User: The target is a DUF2969 domain-containing protein from Lactobacillus: MSRNQENIGIEVNELSGRRVPTWEVVIPKKRQIGLIEQVDGKFRVTSSKSKNVMFAKSLDAGINDLLAYFTLHEK
The starting minibinder is: GPTTETVTVLATLKDGDRDVEVEVTIEIIEYPNGSVSYVFNLEDPDGIVKRITITRSKRPPNLLETARRLLRVVLNLVEILIAARRRRAAQ

Here is the predicted structure of the unmutated complex.
């Protein structure tokens, strides 16, 4: 049972050429699950496959929001 | 070559209505190209994960502070995965 544990990889890549600081969050097989943009002192979090927009207080909170959304809604 | 720093901490993980302590070993790997990988090794109560790696393409200003903040992200993810697995098992 324990030998079937998963290794999970997540990339947080800062994108160049954007009007605001922007990060993408990527899971294995280069699957982008969302973007995080720093706007007006907040972090605007956008899922790649929905119109769902969330706001977070920090980059790490935004990463958490995307991962939680993906895990609960992307089966 | 890459440089590695390792930190071991005790963290609290929510397991249903109770808290359990888990030992988390964090490897902070700084690569020559400036990227940093944070490798979180832990054993959760349900045996779902072995390792979670979060890689930042650009070096954060404070590697240890970032590791601490990302640890919270990792623990929240593990809690979600445990809850999801238990819901499936109840079906």
């Amino acid at each position: 049972m324990s030998r079937n544990q998963e290794n999970i990889g997540i990339e947080v890549n800062e994108l160049s050429g954007r009007r605001v600081p922007t990060w993408e969050v990527v899971i294995p097989k280069k699957r982008q699950i969302g973007l995080i943009e720093q706007v007006d002192g907040k972090f605007r979090v956008t899922s790649s496959k929905s119109k769902n927009v969330m706001f977070a207080k920090s980059l790490d909170a935004g990463i958490n929001d995307l991962l939680a959304y993906f895990t609960l809604h992307e089966k | 070559g890459p440089t590695t720093e390792t930190v071991t901490v005790l963290a609290t993980l929510k397991d249903g209505d109770r808290d359990v302590e888990v030992e988390v070993t964090i490897e902070i790997i700084e690569y020559p190209n400036g990227s940093v990988s944070y490798v979180f090794n832990l054993e959760d109560p349900d045996g779902i994960v072995k390792r979670i790696t979060i890689t930042r393409s650009k070096r954060p200003p404070n590697l240890l502070e970032t590791a601490r903040r990302l640890l919270r992200v990792v623990l929240n993810l593990v809690e979600i995965l445990i809850a999801a697995r238990r819901r499936r098992a109840a079906q």

Advisor: All structures and binding effects here are computed, not measured.

User: What does p.Val49Gln + p.Arg56Gln do in the binder's fourth strand?

Advisor: The pair is predicted to be neutral, so the starting design remains the running best. Gln49 reaches target Arg3 and Gln5 and makes backbone hydrogen bonds that valine lacked, but Gln56 loosens arginine's contact with target Val12. The effects may cancel.

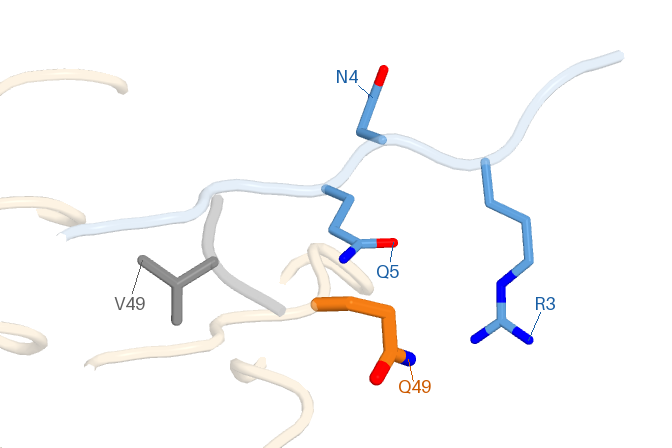
p.Val49Gln near target Arg3, Asn4 and Gln5, with the old binder overlaid on the new pose (old side chain gray, new orange, target blue). Dashes in these pictures mark polar contacts in a single prediction; the text counts only contacts that most of the models share.

User: And p.Lys50Leu + p.Leu77Phe?

Advisor: Predicted affinity rises, making this the running best. On the strand, Leu50 rests against target Glu6, whereas lysine lay against Gln5. On the binder's helix, Phe77 keeps leucine's contact with target Leu67 and adds Ile8 and Ile10. The larger ring plausibly fills a hydrophobic space between the target's strand and helix, though either mutation could be responsible.

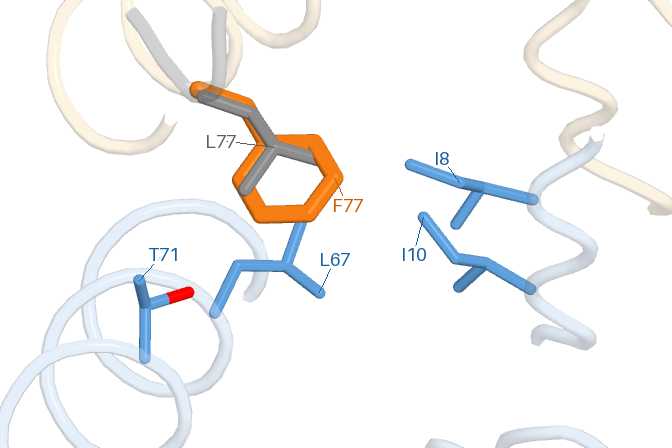
p.Leu77Phe beside target Ile8, Ile10, Leu67 and Thr71.

User: What about p.Ile52Pro + p.Phe77Leu?

Advisor: This mutant scores far below the running best, with no reliable placement on the target. Binder Ile52 and Phe77 both touched target Ile8. Proline probably distorts the binding strand, while leucine offers less hydrophobic surface than the ring.

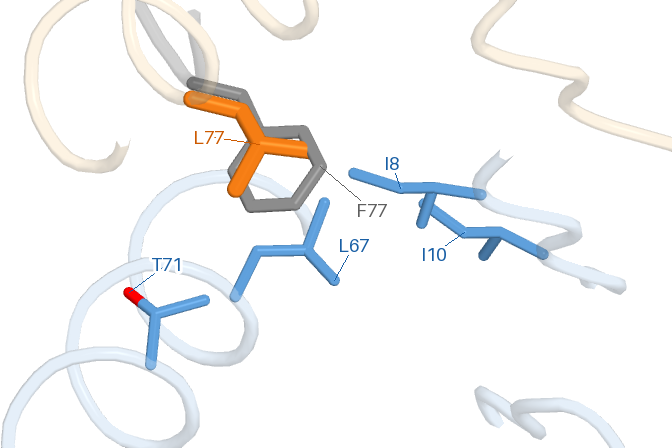
p.Phe77Leu with target Ile8, Ile10, Leu67 and Thr71.

User: How does p.Val73Lys + p.Ile80Glu fare?

Advisor: It is predicted to be strongly deleterious, and the docking is again uncertain. On the binder's helix, Val73 sat against target Asp60, Ile63 and Asn64, and Ile80 against Ala68 and Thr71. Burying charges between the helices is likely costly.

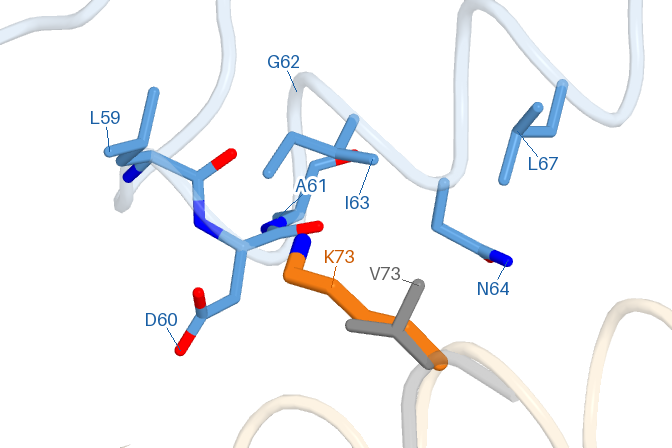
p.Val73Lys, overlaid on the earlier design's pose, near target Asp60, Ile63, Asn64 and Leu67.

User: Next, p.Thr53Trp + p.Phe77Ile?

Advisor: Predicted affinity falls sharply. Trp53 keeps threonine's backbone hydrogen bonds along the strand and adds contact with target Asn7, Ile8 and Gly9. Ile77 retains target Leu67 but loses Ile8 and Ile10. The missing ring is a plausible cause, although tryptophan may also contribute.

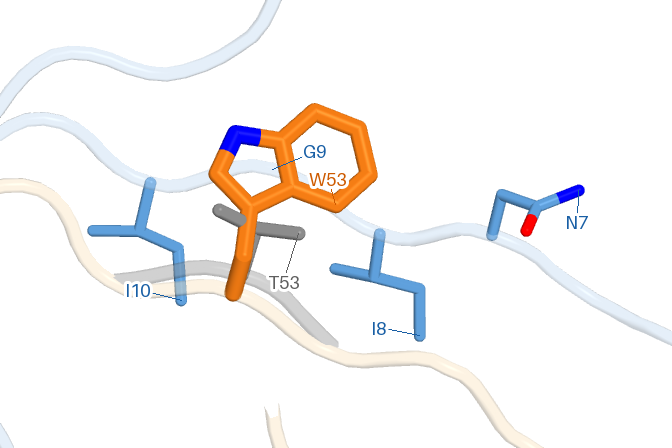
p.Thr53Trp alongside target Asn7, Ile8, Gly9 and Ile10.

User: What happens with p.Gly47Ala alone?

Advisor: It is predicted to be harmless and is not kept. Either residue at this strand position only grazes target Asn4, so the added methyl has little to engage.

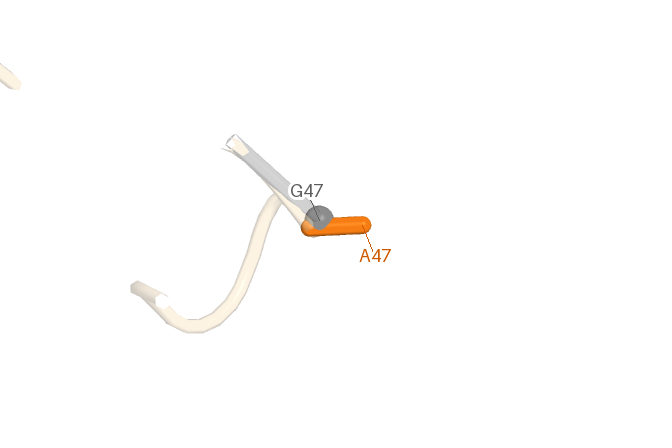
p.Gly47Ala, with no target residue close enough to draw.

User: And p.Leu50Ala + p.Phe77Leu?

Advisor: The mutant scores well below the running best. Ala50 hardly reaches target Glu6, and Leu77 holds only Leu67, giving up Ile8 and Ile10. Both side chains shrink and lose contact, so their shares of the decline cannot be separated.

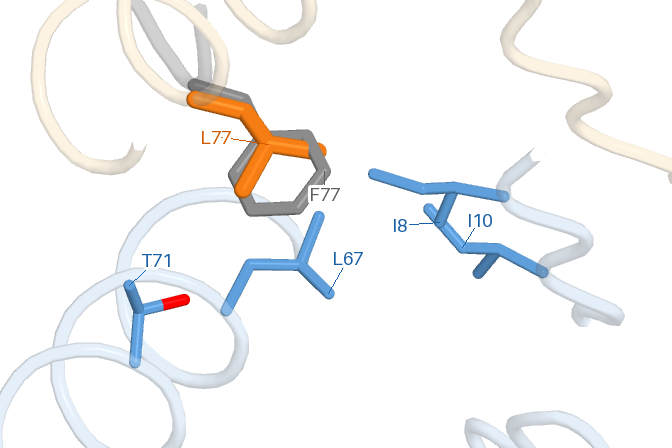
p.Phe77Leu among target Ile8, Ile10, Leu67 and Thr71.

User: What of p.Ser57Val + p.Arg87Gly?

Advisor: Together they are predicted to be very harmful. In the loop after the binder's strand, Val57 still touches target Asn13 but loses serine's hydrogen bonds to the Val12 and Glu14 backbone. Valine's side chain cannot form such bonds. Gly87 gives up only a faint contact with target Leu72, but may weaken the binder's helix.

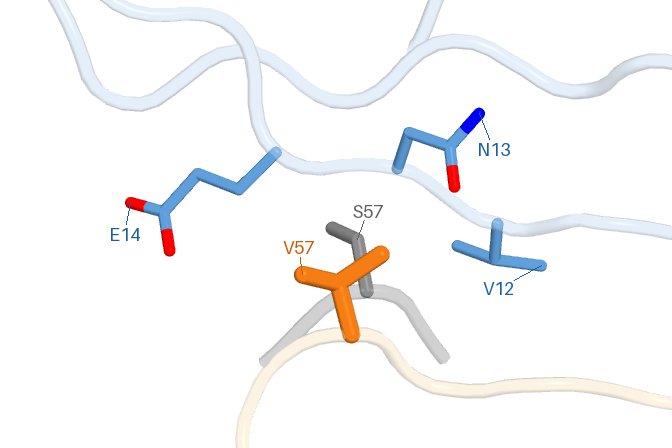
p.Ser57Val next to target Val12, Asn13 and Glu14.

User: How about p.Arg69Lys + p.Arg87Lys in the helix?

Advisor: Predicted affinity holds steady, and the running best stands. Lys69 stays against target Asp60 without arginine's salt bridge, and Lys87 drops the marginal contact with target Leu72. Keeping a positive charge near Asp60 may be enough.

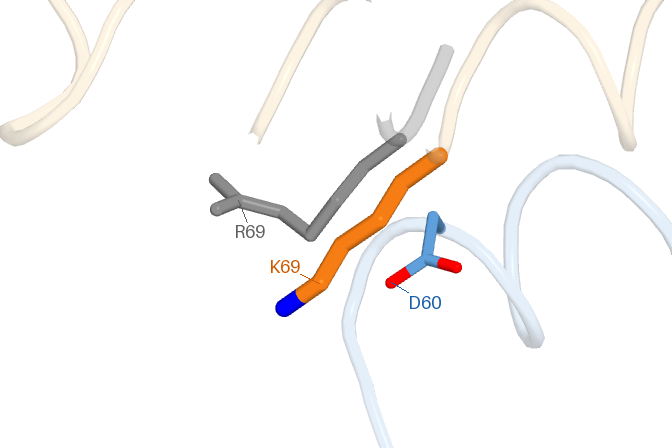
p.Arg69Lys near target Asp60.

User: And p.Val49Ala + p.Ile80Leu?

Advisor: This scores level with the running best and is set aside. Ala49 loses contact with target Gln5 and the backbone bond to Asn4, but keeps the one to Glu6. Leu80 covers target Ala68 and Thr71 as isoleucine did, suggesting that a similar hydrophobic residue serves there.

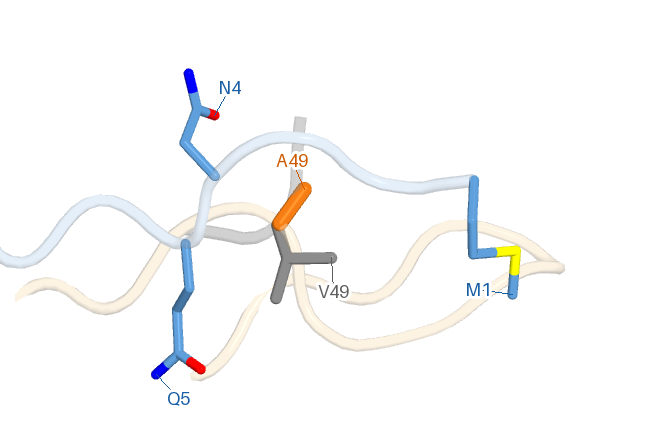
p.Val49Ala near target Met1, Asn4 and Gln5.

User: What does p.Val73Phe + p.Arg87Tyr give?

Advisor: A steep fall in predicted affinity, with no dependable model of the complex. Binder Arg87 only brushed target Leu72, whereas Val73 nestled against Asp60, Ile63 and Asn64. Crowding by the ring at 73 is therefore the likelier, though unproven, cause.

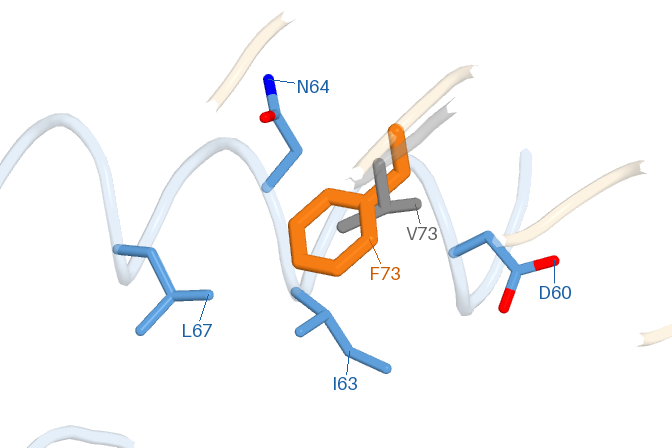
p.Val73Phe with target Asp60, Ile63, Asn64 and Leu67.

User: And p.Ser57Asn?

Advisor: It is predicted to be beneficial and becomes the running best. Like serine, Asn57 hydrogen-bonds to the backbone of target Val12 and Glu14 and touches Asn13, so its own contacts do not explain the gain. Neighboring binder Lys58 now meets target Glu14, perhaps reflecting a better-seated loop.

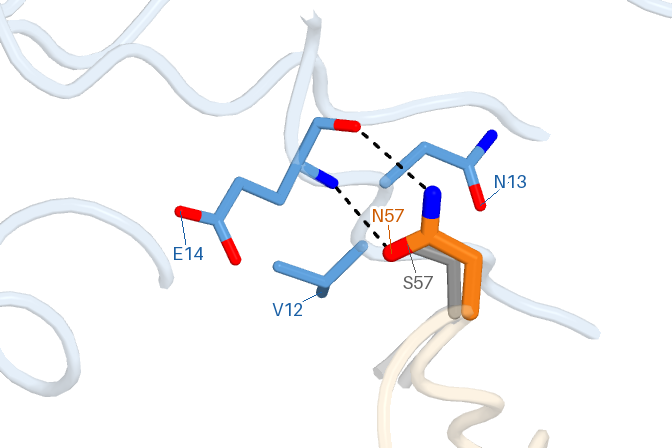
p.Ser57Asn beside target Val12, Asn13 and Glu14.

User: What about p.Arg56Phe + p.Asn57Ser?

Advisor: The combination is predicted to be neutral, so Arg56 and Asn57 stay. Phe56 keeps the contact with target Val12 and adds Ile63, while Ser57 preserves the loop's hydrogen bonds. Since serine scored below asparagine before, the extra hydrophobic contact may offset the reversion.

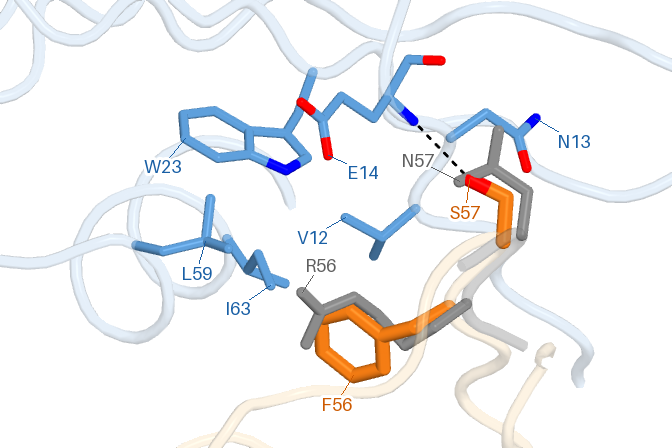
p.Arg56Phe + p.Asn57Ser near target Val12, Asn13, Glu14, Trp23, Leu59 and Ile63.

User: How does p.Lys58Tyr + p.Arg69Gln do?

Advisor: It scores far below the running best. Tyr58 still lies against target Glu14, but Gln69 loses the salt bridge to target Asp60, and binder Arg56 leaves target Val12 to pair with Asp60 instead. Both mutations remove a positive charge facing an acidic residue, which may explain the drop.

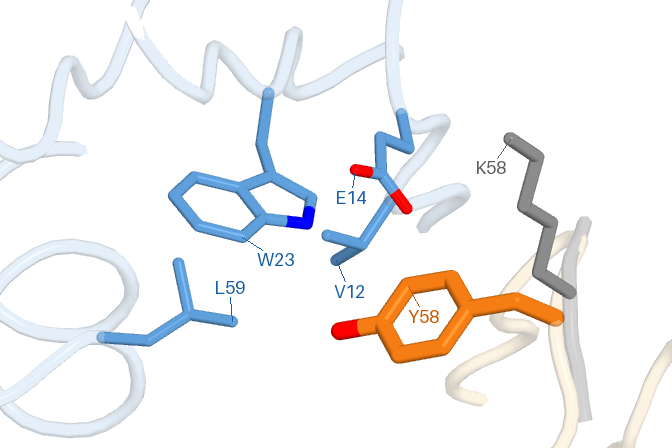
p.Lys58Tyr with target Val12, Glu14, Trp23 and Leu59.

User: And p.Val49Arg?

Advisor: Predicted affinity is essentially unchanged, and valine stays. Arg49 keeps the same backbone bonds and contacts with target Arg3 and Gln5. It brings a like charge near Arg3, which loses its salt bridge to binder Glu43, yet this strand position seems tolerant.

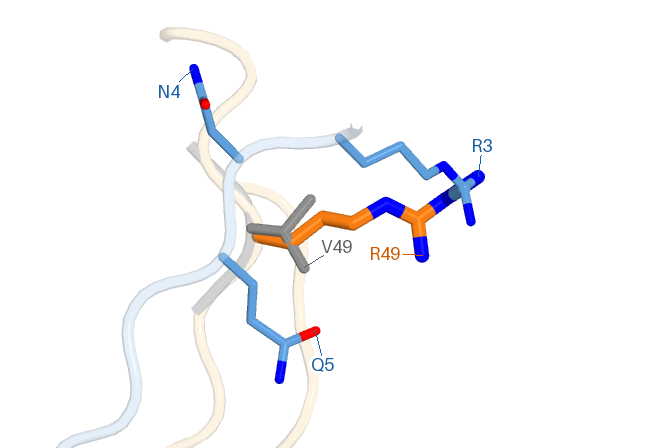
p.Val49Arg near target Arg3, Asn4 and Gln5.

User: What about p.Asn76Leu + p.Phe77Lys?

Advisor: The pair is predicted to be harmful. On the helix, Leu76 touches target Asn64 but cannot hydrogen-bond to it as asparagine did. Lys77 only skims the target, abandoning the ring's close fit against Ile8, Ile10 and Leu67. Each residue seems ill matched to its partners' polarity.

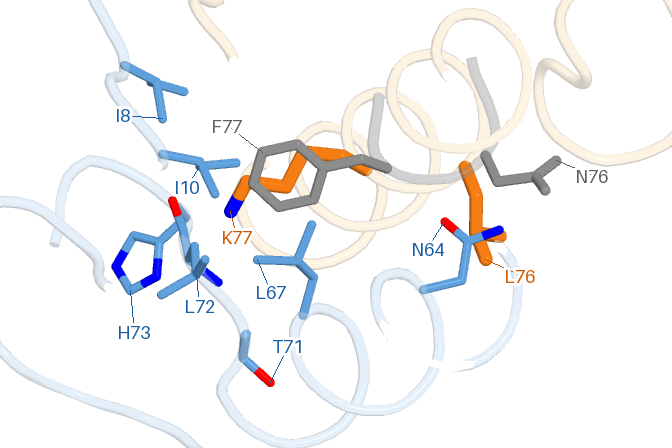
p.Asn76Leu + p.Phe77Lys near target Ile8, Ile10, Asn64, Leu67 and Thr71.

User: And p.Thr66Glu + p.Ala84Lys?

Advisor: This is predicted to be helpful and becomes the running best. Both sit on the binder's helix, where neither residue at 66 makes lasting target contact. Ala84 scarcely reached target Thr71, whereas Lys84 hydrogen-bonds to the backbone of Thr71 and Glu74 and forms a salt bridge with Glu74. That suggests lysine drives the gain, though it is not tested alone.

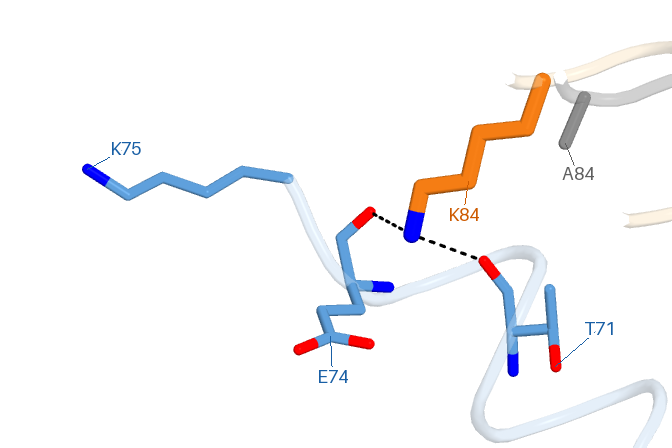
p.Ala84Lys beside target Thr71, Glu74 and Lys75.

User: Which design is best overall?

Advisor: The one carrying p.Lys50Leu + p.Ser57Asn + p.Thr66Glu + p.Leu77Phe + p.Ala84Lys, which scores far above the start and has a confidently predicted interface: GPTTETVTVLATLKDGDRDVEVEVTIEIIEYPNGSVSYVFNLEDPDGIVLRITITRNKRPPNLLEEARRLLRVVLNFVEILIAKRRRRAAQ

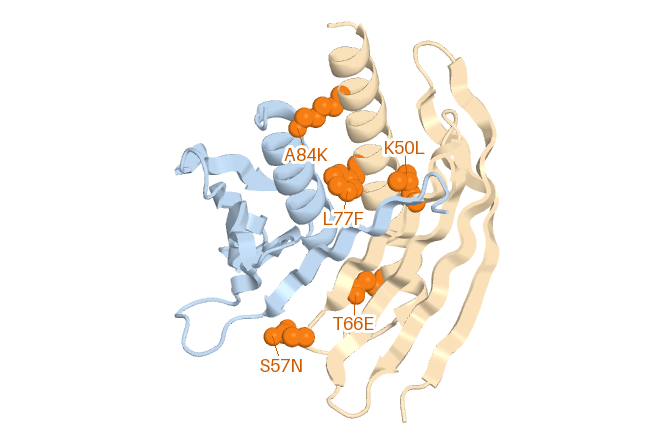
The final complex, with the target pale blue, the binder pale orange and the changed side chains as orange spheres.

User: What does this target want from a binder?

Advisor: The predictions favor a strand, binder residues 49 to 57, that pairs through its backbone with target Asn4 to Val12. Leucine at 50 belongs to the best design, position 49 is permissive, and 57 suits a small polar residue, preferably asparagine.

Along the binder's helix, they favor compact valine at 73, phenylalanine at 77 against target Ile8 and Leu67, isoleucine or leucine at 80, and asparagine at 76 to bond with target Asn64. Positive charges at binder 58, 69 and 84 complement target Glu14, Asp60 and Glu74.

The changes to avoid, all inferred from paired mutations, are proline in the strand, valine at 57, bulk at 73, charges at 73, 77 or 80, loss of the ring at 77, and removing the positive charges at 58 and 69 together.